Researcher: The target is phosphohistidine phosphatase from Gammaproteobacteria: MECVFVRHGEASWEAATDAERSLTPAGEAHARAAARWLSEHWQPNLILVSPYRRAQQTAAEFLGCYSGVSRKNHPSLTPDSSLQKLEQAIDDAGVERLLLIGHNPLFSNSISWFCGDDMREVMAPASLALIELPVVCRDAGRLRWLRHAPDYSQIASCQ

The starting nanobody, numbered sequentially along its chain, is: QVQLVESGGGVVQPGRSLRLSCAASGFTLSLGPVGWYRQAPGKQRELVASIEDIDDYKNYADSVKGRFTISRDNSKNTMYLQMNSLKPEDTAVYYCATVKPINGRLKFYWGQGTQVTVSS

Folding the sequences together gives this model.
């Protein structure tokens, strides 16, 4: 199983609630660049996305680049979720290539969770991380690459 | 009770530097988003720089990138704004702020402001 984790793009604090925070123009541009790059190199079977607005706006850029890919909102991808709930959502998805769109610190902590405690990588807004999971469990993964906005052709980290 | 107190403002010539400080009480700056905002006369308050989460990701307005640096010293519960290469358009009242969700709604906490004036 391959999982690509996407941290939502940069978001504004000009909102009534945390769930309603929108992407900034820079966040939208970075999400668009991430989506264009990823669509040229990798294809999901399913997209799971946090119901929070900033994650939904990030997902819209990816959906614009992929045709025929289902998207589901999932509460295990919200900021208040846990690594155990996230792992269960990945396992329950039952697909070969899963795209996940969510938040820190959960997504940065997912790299350590799946790839080993010595893998302490930090995802920036609109970062992409590809993790190979032969089995969906802690320490069973390998970080294929981590890529940051704005130049997704450069690998920031790998195993 | 959250309380934020700014200091370090003043009058300086273009090209000079200032360092603003924001001392916090009733709130731990390392635990949440914190930032500097400014308001020039006749303009809306704008974000200058922020630290968004505990991973210390920093964000800057385009107008200050490369000139301003936000930082925090968790041992002093104090946030800083280093302002280099100051320009007349940087003249404003500078506010430190933090934001907390309360019952799902964002509540902002503001300092009193410190005046920065850049003039020849």
């Amino acid at each position: 199983m391959e999982c690509v984790f996407v941290r939502h793009g940069e978001a504004s604090w000009e909102a009534a609630t945390d769930a309603e925070r929108s992407l900034t123009p820079a966040g939208e541009a970075h999400a668009r660049a991430a989506a264009r790059w990823l669509s040229e190199h990798w294809q999901p079977n399913l997209i799971l996305v946090s119901p929070y607005r900033r994650a939904q706006q990030t997902a819209a850029e990816f959906l614009g680049c992929y045709s025929g890919v289902s998207r589901k909102n999932h509460p295990s991808l919200t900021p208040d979720s846990s690594l155990q709930k996230l792992e269960q959502a990945i396992d329950d998805a039952g697909v070969e290539r899963l795209l996940l769109i969510g938040h820190n610190p959960l997504f940065s902590n997912s790299i350590s969770w799946f790839c080993g405690d010595d893998m302490r990588e930090v995802m920036a807004p609109a970062s992409l991380a590809l993790i190979e999971l032969p089995v969906v469990c802690r320490d069973a993964g390998r970080l294929r690459w981590l890529r940051h906005a704005p130049d997704y052709s450069q690998i920031a980290s790998c195993q | 009770q959250v309380q934020l107190v700014e200091s370090g403002g003043g009058v300086v010539q273009p090209g000079r530097s200032l360092r603003l400080s924001c001392a916090a009480s009733g709130f731990t700056l390392s635990l949440g988003p914190v930032g500097w905002y400014r308001q020039a006369p006749g303009k809306q308050r704008e974000l200058v720089a922020s630290i968004e989460d505990i991973d210390d990701y920093k964000n800057y307005a385009d107008s200050v990138k490369g000139r301003f640096t936000i930082s925090r010293d968790n041992s002093k519960n104090t946030m800083y704004l280093q302002m280099n290469s100051l320009k007349p358009e940087d003249t404003a009242v500078y506010y430190c702020a933090t934001v907390k969700p309360i019952n799902g709604r964002l509540k902002f906490y503001w300092g009193q402001g410190t005046q920065v004036t850049v003039s020849s």

Modeller: All structures and binding effects here are computed rather than measured.

Researcher: Were the binder to carry Y57F and L106Y, how would it fare against the target?

Modeller: Likely worse than the starting sequence, which remains the parent. Binder Tyr57, in CDR2, rests against target Ala124 and Pro125. Binder Leu106, in CDR3, nestles against target Ala15, Thr17, Asp18 and Arg21, with a backbone-to-backbone hydrogen bond to Ala16. The candidate has no reliable pose, and the pair alone cannot show which replacement is responsible.

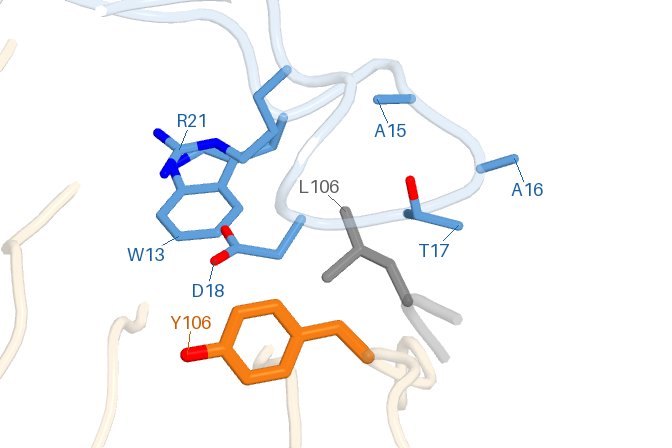
L106Y overlaid on the parent's pose, with the old side chain gray, the new one orange, and target residues including Trp13, Asp18 and Arg21 blue. These views use one predicted model apiece and draw its polar contacts as dashes; the description keeps to bonds found in a majority of the models.

Researcher: Does Y57F alone make a stronger binder, a weaker one, or no change?

Modeller: A weaker binder is predicted. Phenylalanine keeps the ring that meets target Ala124 and Pro125 but lacks the hydroxyl. That suggests the hydroxyl matters, though the candidate's placement is too uncertain to show why.

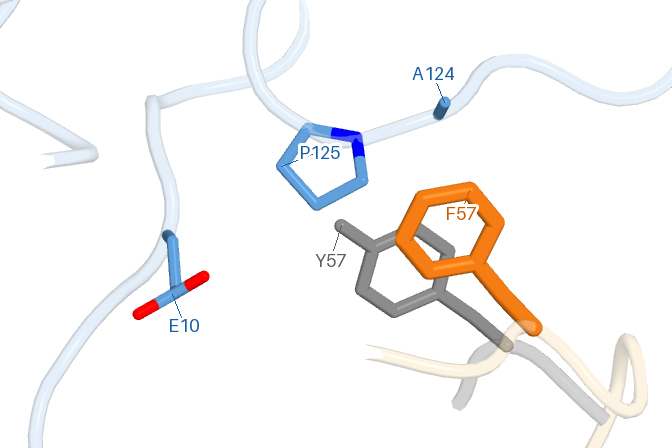
Y57F beside target Glu10, Ala124 and Pro125.

Researcher: Does L106Y alone help or hurt?

Modeller: It hurts predicted binding, so each half of that pair is unfavorable separately. No dependable pose emerges; a rigid aromatic ring may fit the target's Ala15 to Arg21 stretch less well than branched leucine.

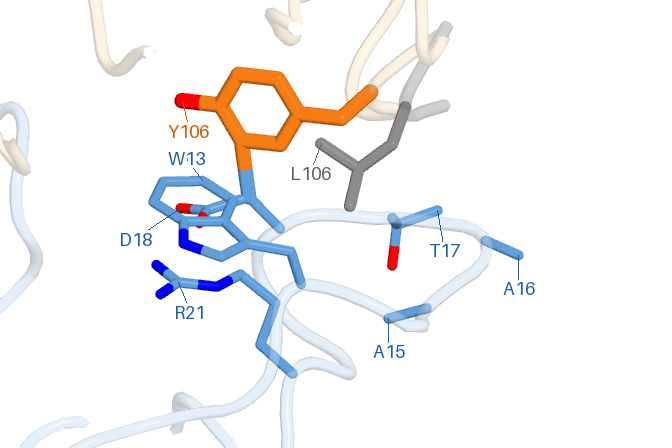
L106Y near target Trp13, Ala15 to Asp18, and Arg21.

Researcher: Would V99P leave the binder binding any differently?

Modeller: Essentially no differently in the prediction, so the parent sequence stays. Binder Val99, in CDR3, leans on target Trp13. Proline is also small and nonpolar, which might explain the tolerance, but its contacts are unresolved.

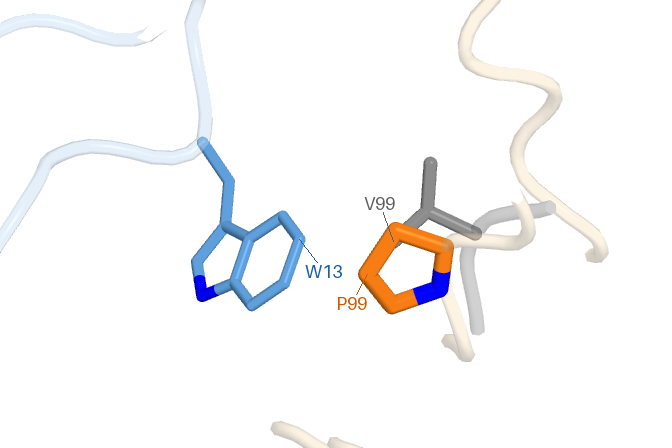
V99P beside target Trp13.

Researcher: How would a candidate carrying D55A fare?

Modeller: Likely far better, and it becomes the parent sequence. Binder Asp55, in CDR2, sits against target Val122, whereas alanine only grazes target Arg7, Asn104, Val122, Met123 and Ala124. Binder Tyr57 also trades contact with target Ala124 for Glu10. Removing a carboxylate from beside a nonpolar side chain plausibly avoids the cost of stripping away its water and lets the loop settle.

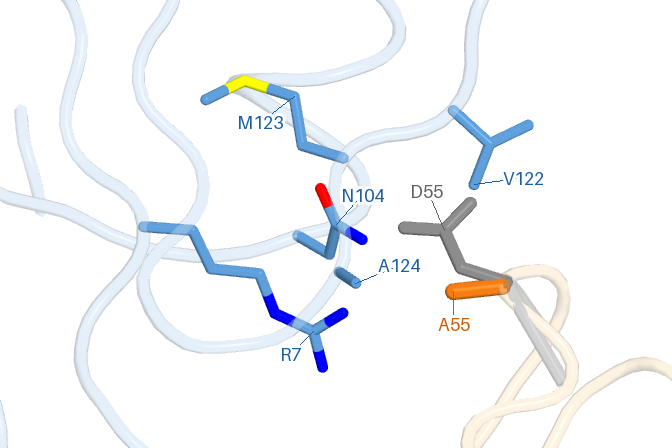
D55A, with the old binder overlaid on the new pose, near target Arg7, Asn104 and Val122 to Ala124.

Researcher: On this parent, is L106Y stronger, weaker or unchanged?

Modeller: Much weaker, by prediction. Binder Leu106 now reaches target Trp13 as well as its earlier partners, while the tyrosine candidate cannot be placed reliably. The change in CDR2 apparently does nothing to accommodate a ring here.

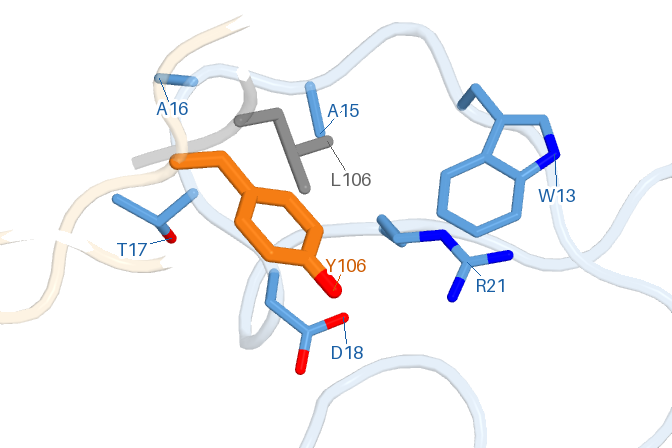
L106Y among target Trp13, Ala15 to Asp18, and Arg21.

Researcher: Does Y57F help or hurt with alanine at binder position 55?

Modeller: It hurts modelled binding. Binder Tyr57 lies against target Glu10 and Pro125 and hydrogen-bonds to Glu10. Phenylalanine cannot make that bond and rests on target Ala124 and Pro125 instead. The lost bond probably contributes, though it cannot explain the earlier Y57F result, whose parent lacks it.

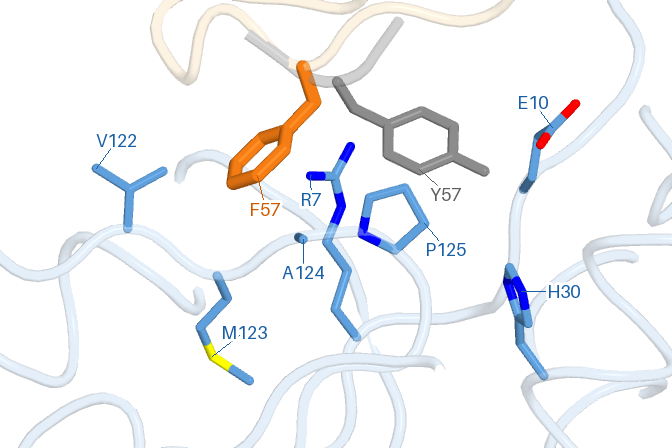
Y57F with target residues including Glu10, Ala124 and Pro125.

Researcher: Would F108I bind any differently from the parent sequence?

Modeller: Yes, it is expected to bind far more weakly. Binder Phe108, in CDR3, only brushes target Trp13, and the isoleucine candidate has no trustworthy pose. So light a contact does not explain so large a loss.

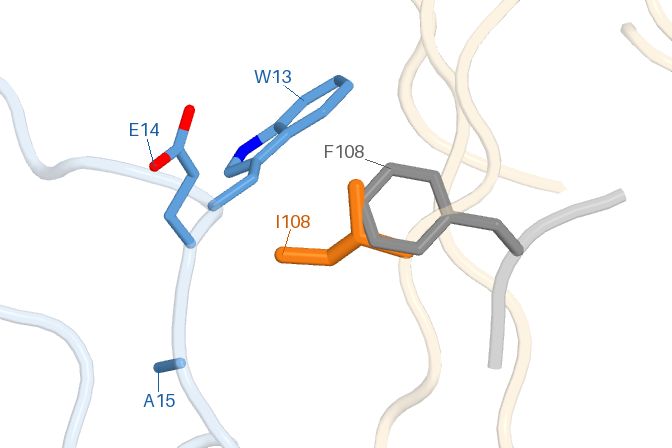
F108I near target Trp13, Glu14 and Ala15.

Researcher: Were the binder to carry P101I with L106Y, how would it fare?

Modeller: Likely far worse. Binder Pro101, in CDR3, meets target Asp18, as binder Leu106 does, and neither new side chain can be located with confidence. L106Y alone is already very costly, so this says little about P101I.

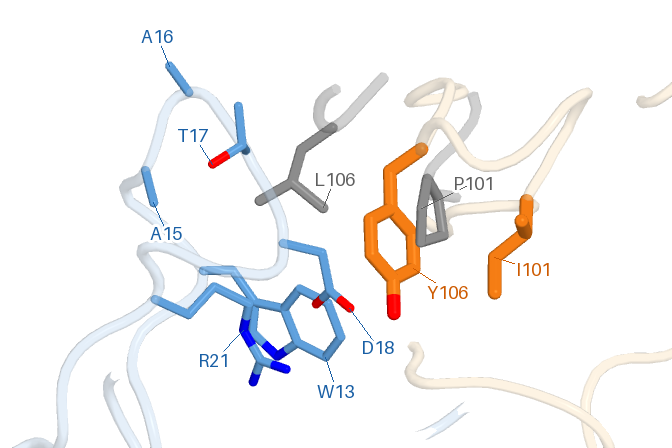
P101I and L106Y overlaid on the parent's pose, near target Trp13, Ala15 to Asp18, and Arg21.

Researcher: Where does I54M with F108L belong: stronger, weaker or no change?

Modeller: Much weaker, as computed. In the parent, binder Ile54 in CDR2 contacts target Val122, and binder Phe108 skims target Trp13; the candidate's arrangement is uncertain. Both replacements stay hydrophobic, which suggests shape matters, but neither can be singled out.

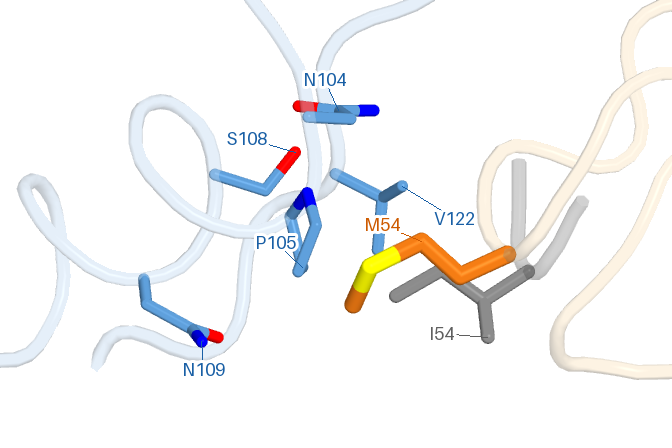
I54M near target Asn104, Pro105 and Val122.

Researcher: Does L106W help or hurt?

Modeller: It greatly hurts predicted binding and leaves no dependable pose. Tryptophan is much bulkier than leucine and may prevent the close approach needed for the backbone hydrogen bond to target Ala16.

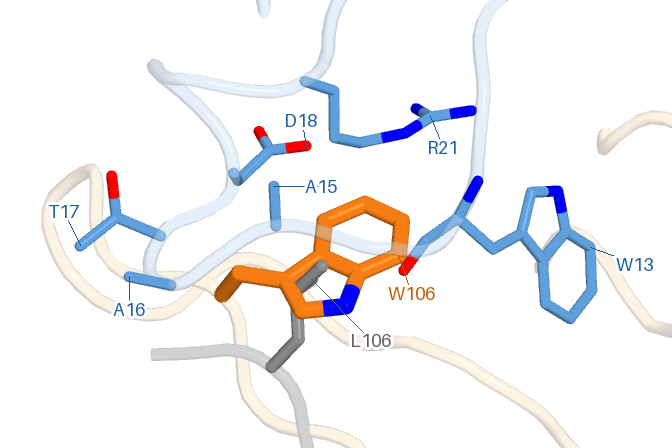
L106W beside target Trp13, Ala15 to Asp18, and Arg21.

Researcher: Would V34M with A55G bind any differently?

Modeller: Yes, more strongly in the prediction, and both enter the parent sequence. Binder position 34, in CDR1, makes no consistent target contact as valine or methionine. Gly55 keeps just a faint contact with target Val122. Binder Ile54 gains packing against target Asn104 and Pro105, while binder Asp53 loses a salt bridge to target Arg7. Glycine's flexibility may let CDR2 reseat, or methionine may act indirectly; their effects are not separated.

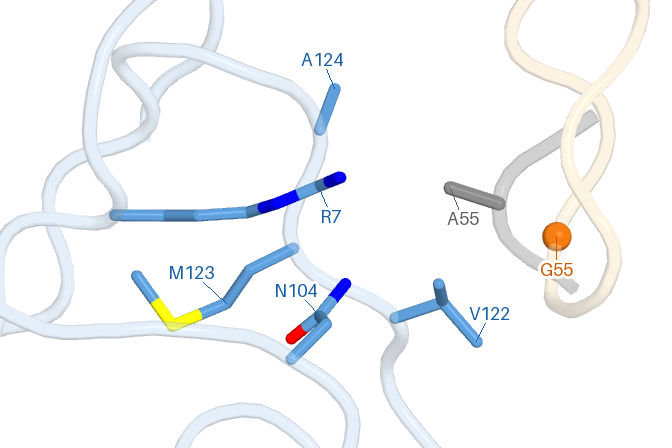
A55G near target Arg7, Asn104 and Val122 to Ala124.

Researcher: How would P101I alone fare on this parent?

Modeller: Likely better, and it is carried forward. Both proline and isoleucine lie against target Asp18, so the contacts do not explain the gain, though releasing proline's backbone constraint might suit the loop. Its earlier pairing with L106Y may mask a benefit, although the parent differs there.

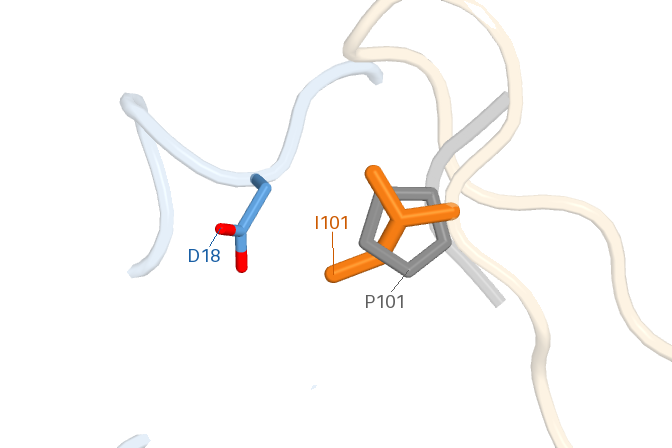
P101I beside target Asp18.

Researcher: Is L106E a stronger binder, a weaker one, or no change?

Modeller: A far weaker one is predicted, with no settled pose. Glutamate might seem a partner for target Arg21, but it also brings negative charge near target Asp18 and gives up leucine's nonpolar surface against target Trp13 and Ala15. Either could be costly.

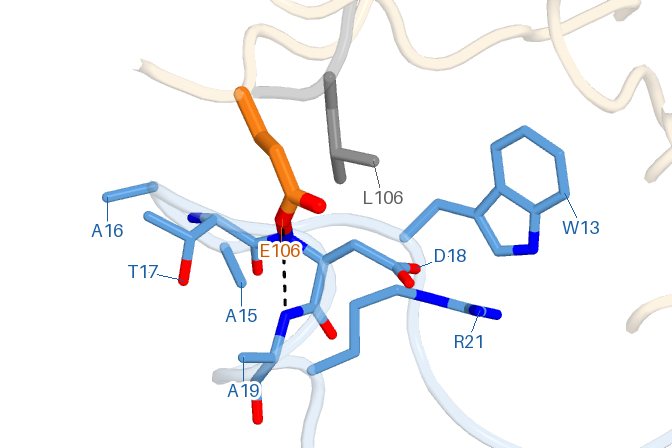
L106E with target Trp13, Ala15 to Ala19, and Arg21.

Researcher: Does L106H help or hurt?

Modeller: It sharply hurts computed binding. Histidine's contacts cannot be assigned, but its flat, polar ring is probably a poor substitute for leucine's branched hydrocarbon against target Trp13 and Ala15.

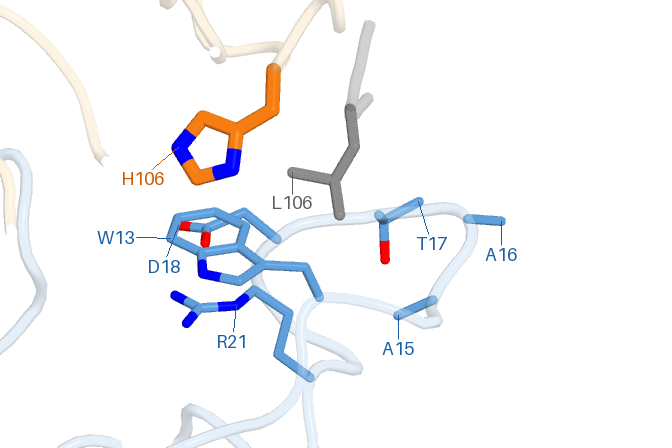
L106H overlaid on the parent's pose, near target Trp13, Ala15 to Asp18, and Arg21.

Researcher: Would L106F bind any differently?

Modeller: Yes, far more weakly by prediction, again without a reliable placement. Phenylalanine is nonpolar, so hydrophobicity alone seems insufficient. Taken together, the replacements here suggest that this part of the target favors leucine's particular size and aliphatic shape.

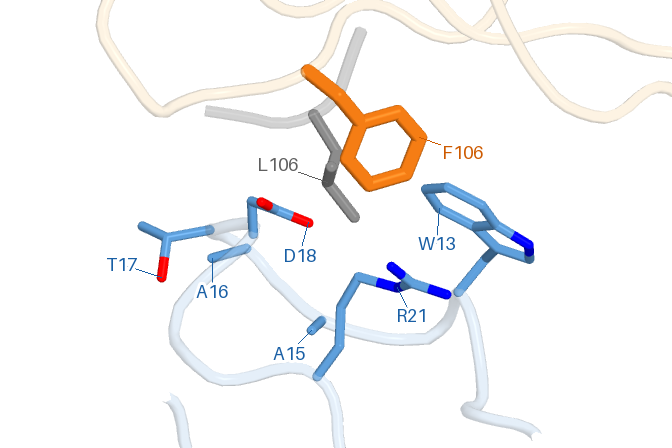
L106F overlaid on the parent's pose, beside target Trp13, Ala15 to Asp18, and Arg21.

Researcher: Were the binder to carry N59S, how would it fare?

Modeller: Likely better, and it joins the parent sequence. Binder Asn59, in CDR2, simply rests against target Glu10, whereas serine hydrogen-bonds to it. The shorter side chain appears to put a donor at a suitable distance from the carboxylate.

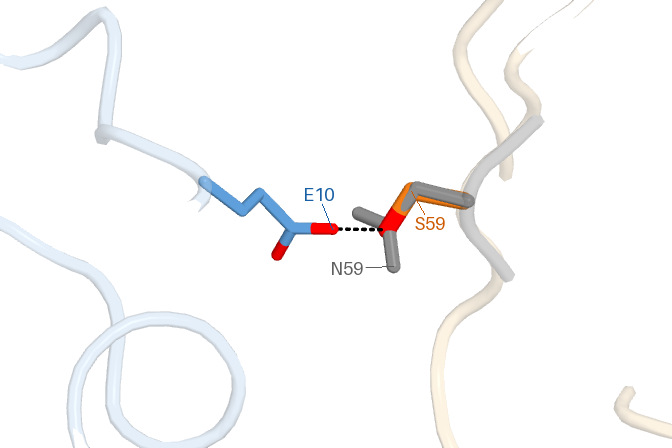
N59S beside target Glu10.

Researcher: Which is E52D: stronger, weaker or unchanged?

Modeller: Much weaker in the prediction, so it is dropped. Binder Glu52, in CDR2, forms a salt bridge with target Arg7 and touches Pro125. Aspartate holds no lasting target contact, and binder Ile54 loses its packing against target Pro105. The charge is the same, so the likely problem is reach: aspartate is one methylene shorter.

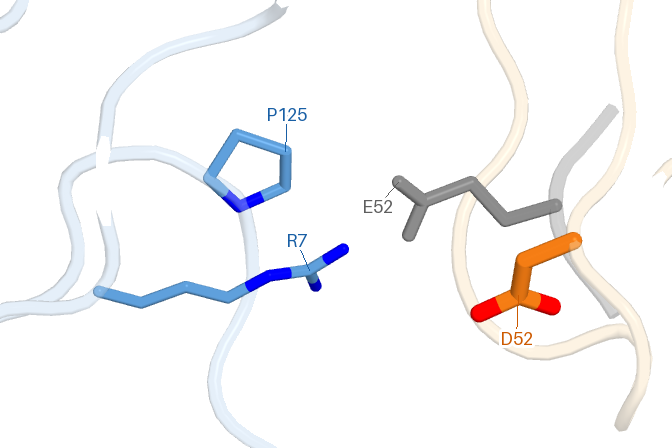
E52D near target Arg7 and Pro125.

Researcher: Which sequence is best overall?

Modeller: The one carrying V34M, D55G, N59S and P101I, which has a confidently modelled interface and is predicted to bind far better than the start: QVQLVESGGGVVQPGRSLRLSCAASGFTLSLGPMGWYRQAPGKQRELVASIEDIGDYKSYADSVKGRFTISRDNSKNTMYLQMNSLKPEDTAVYYCATVKIINGRLKFYWGQGTQVTVSS

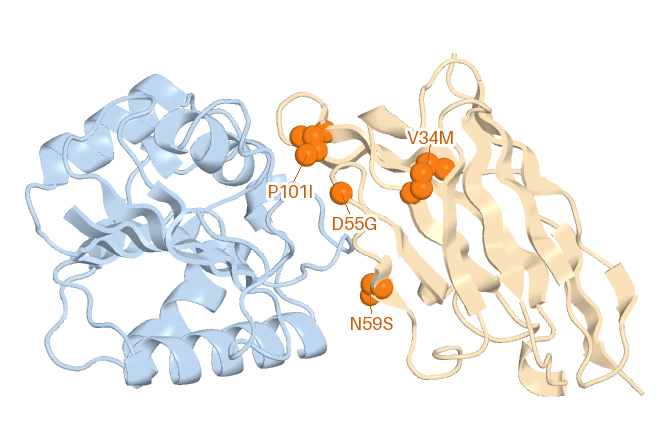
The final complex, with the target pale blue, the binder pale orange, and side chains that differ from the start as orange spheres.

Researcher: What does this target want from a binder?

Modeller: In CDR3, the predictions favor nonpolar side chains and backbone pairing along the target's Trp13 to Arg21 stretch. Binder Leu106 is central, packing there while its backbone bonds to target Ala16. Target Asp18 meets binder Ile101, preferred over proline, and forms a backbone hydrogen bond with binder Gly104. Binder Pro33, Val99 and Phe108 gather around target Trp13.

In CDR2, they favor polar groups with suitable reach: binder Glu52 for target Arg7, and the hydroxyls of binder Tyr57 and Ser59 for target Glu10. Binder Ile54 supplies nonpolar contact with target Pro105 and Val122. Binder position 55 does better small and uncharged, although glycine is assessed only alongside V34M.

The predictions argue against aspartate at binder position 52 or 55, removing the hydroxyl at 57, isoleucine in place of the ring at 108, and aromatic residues, histidine or glutamate at 106.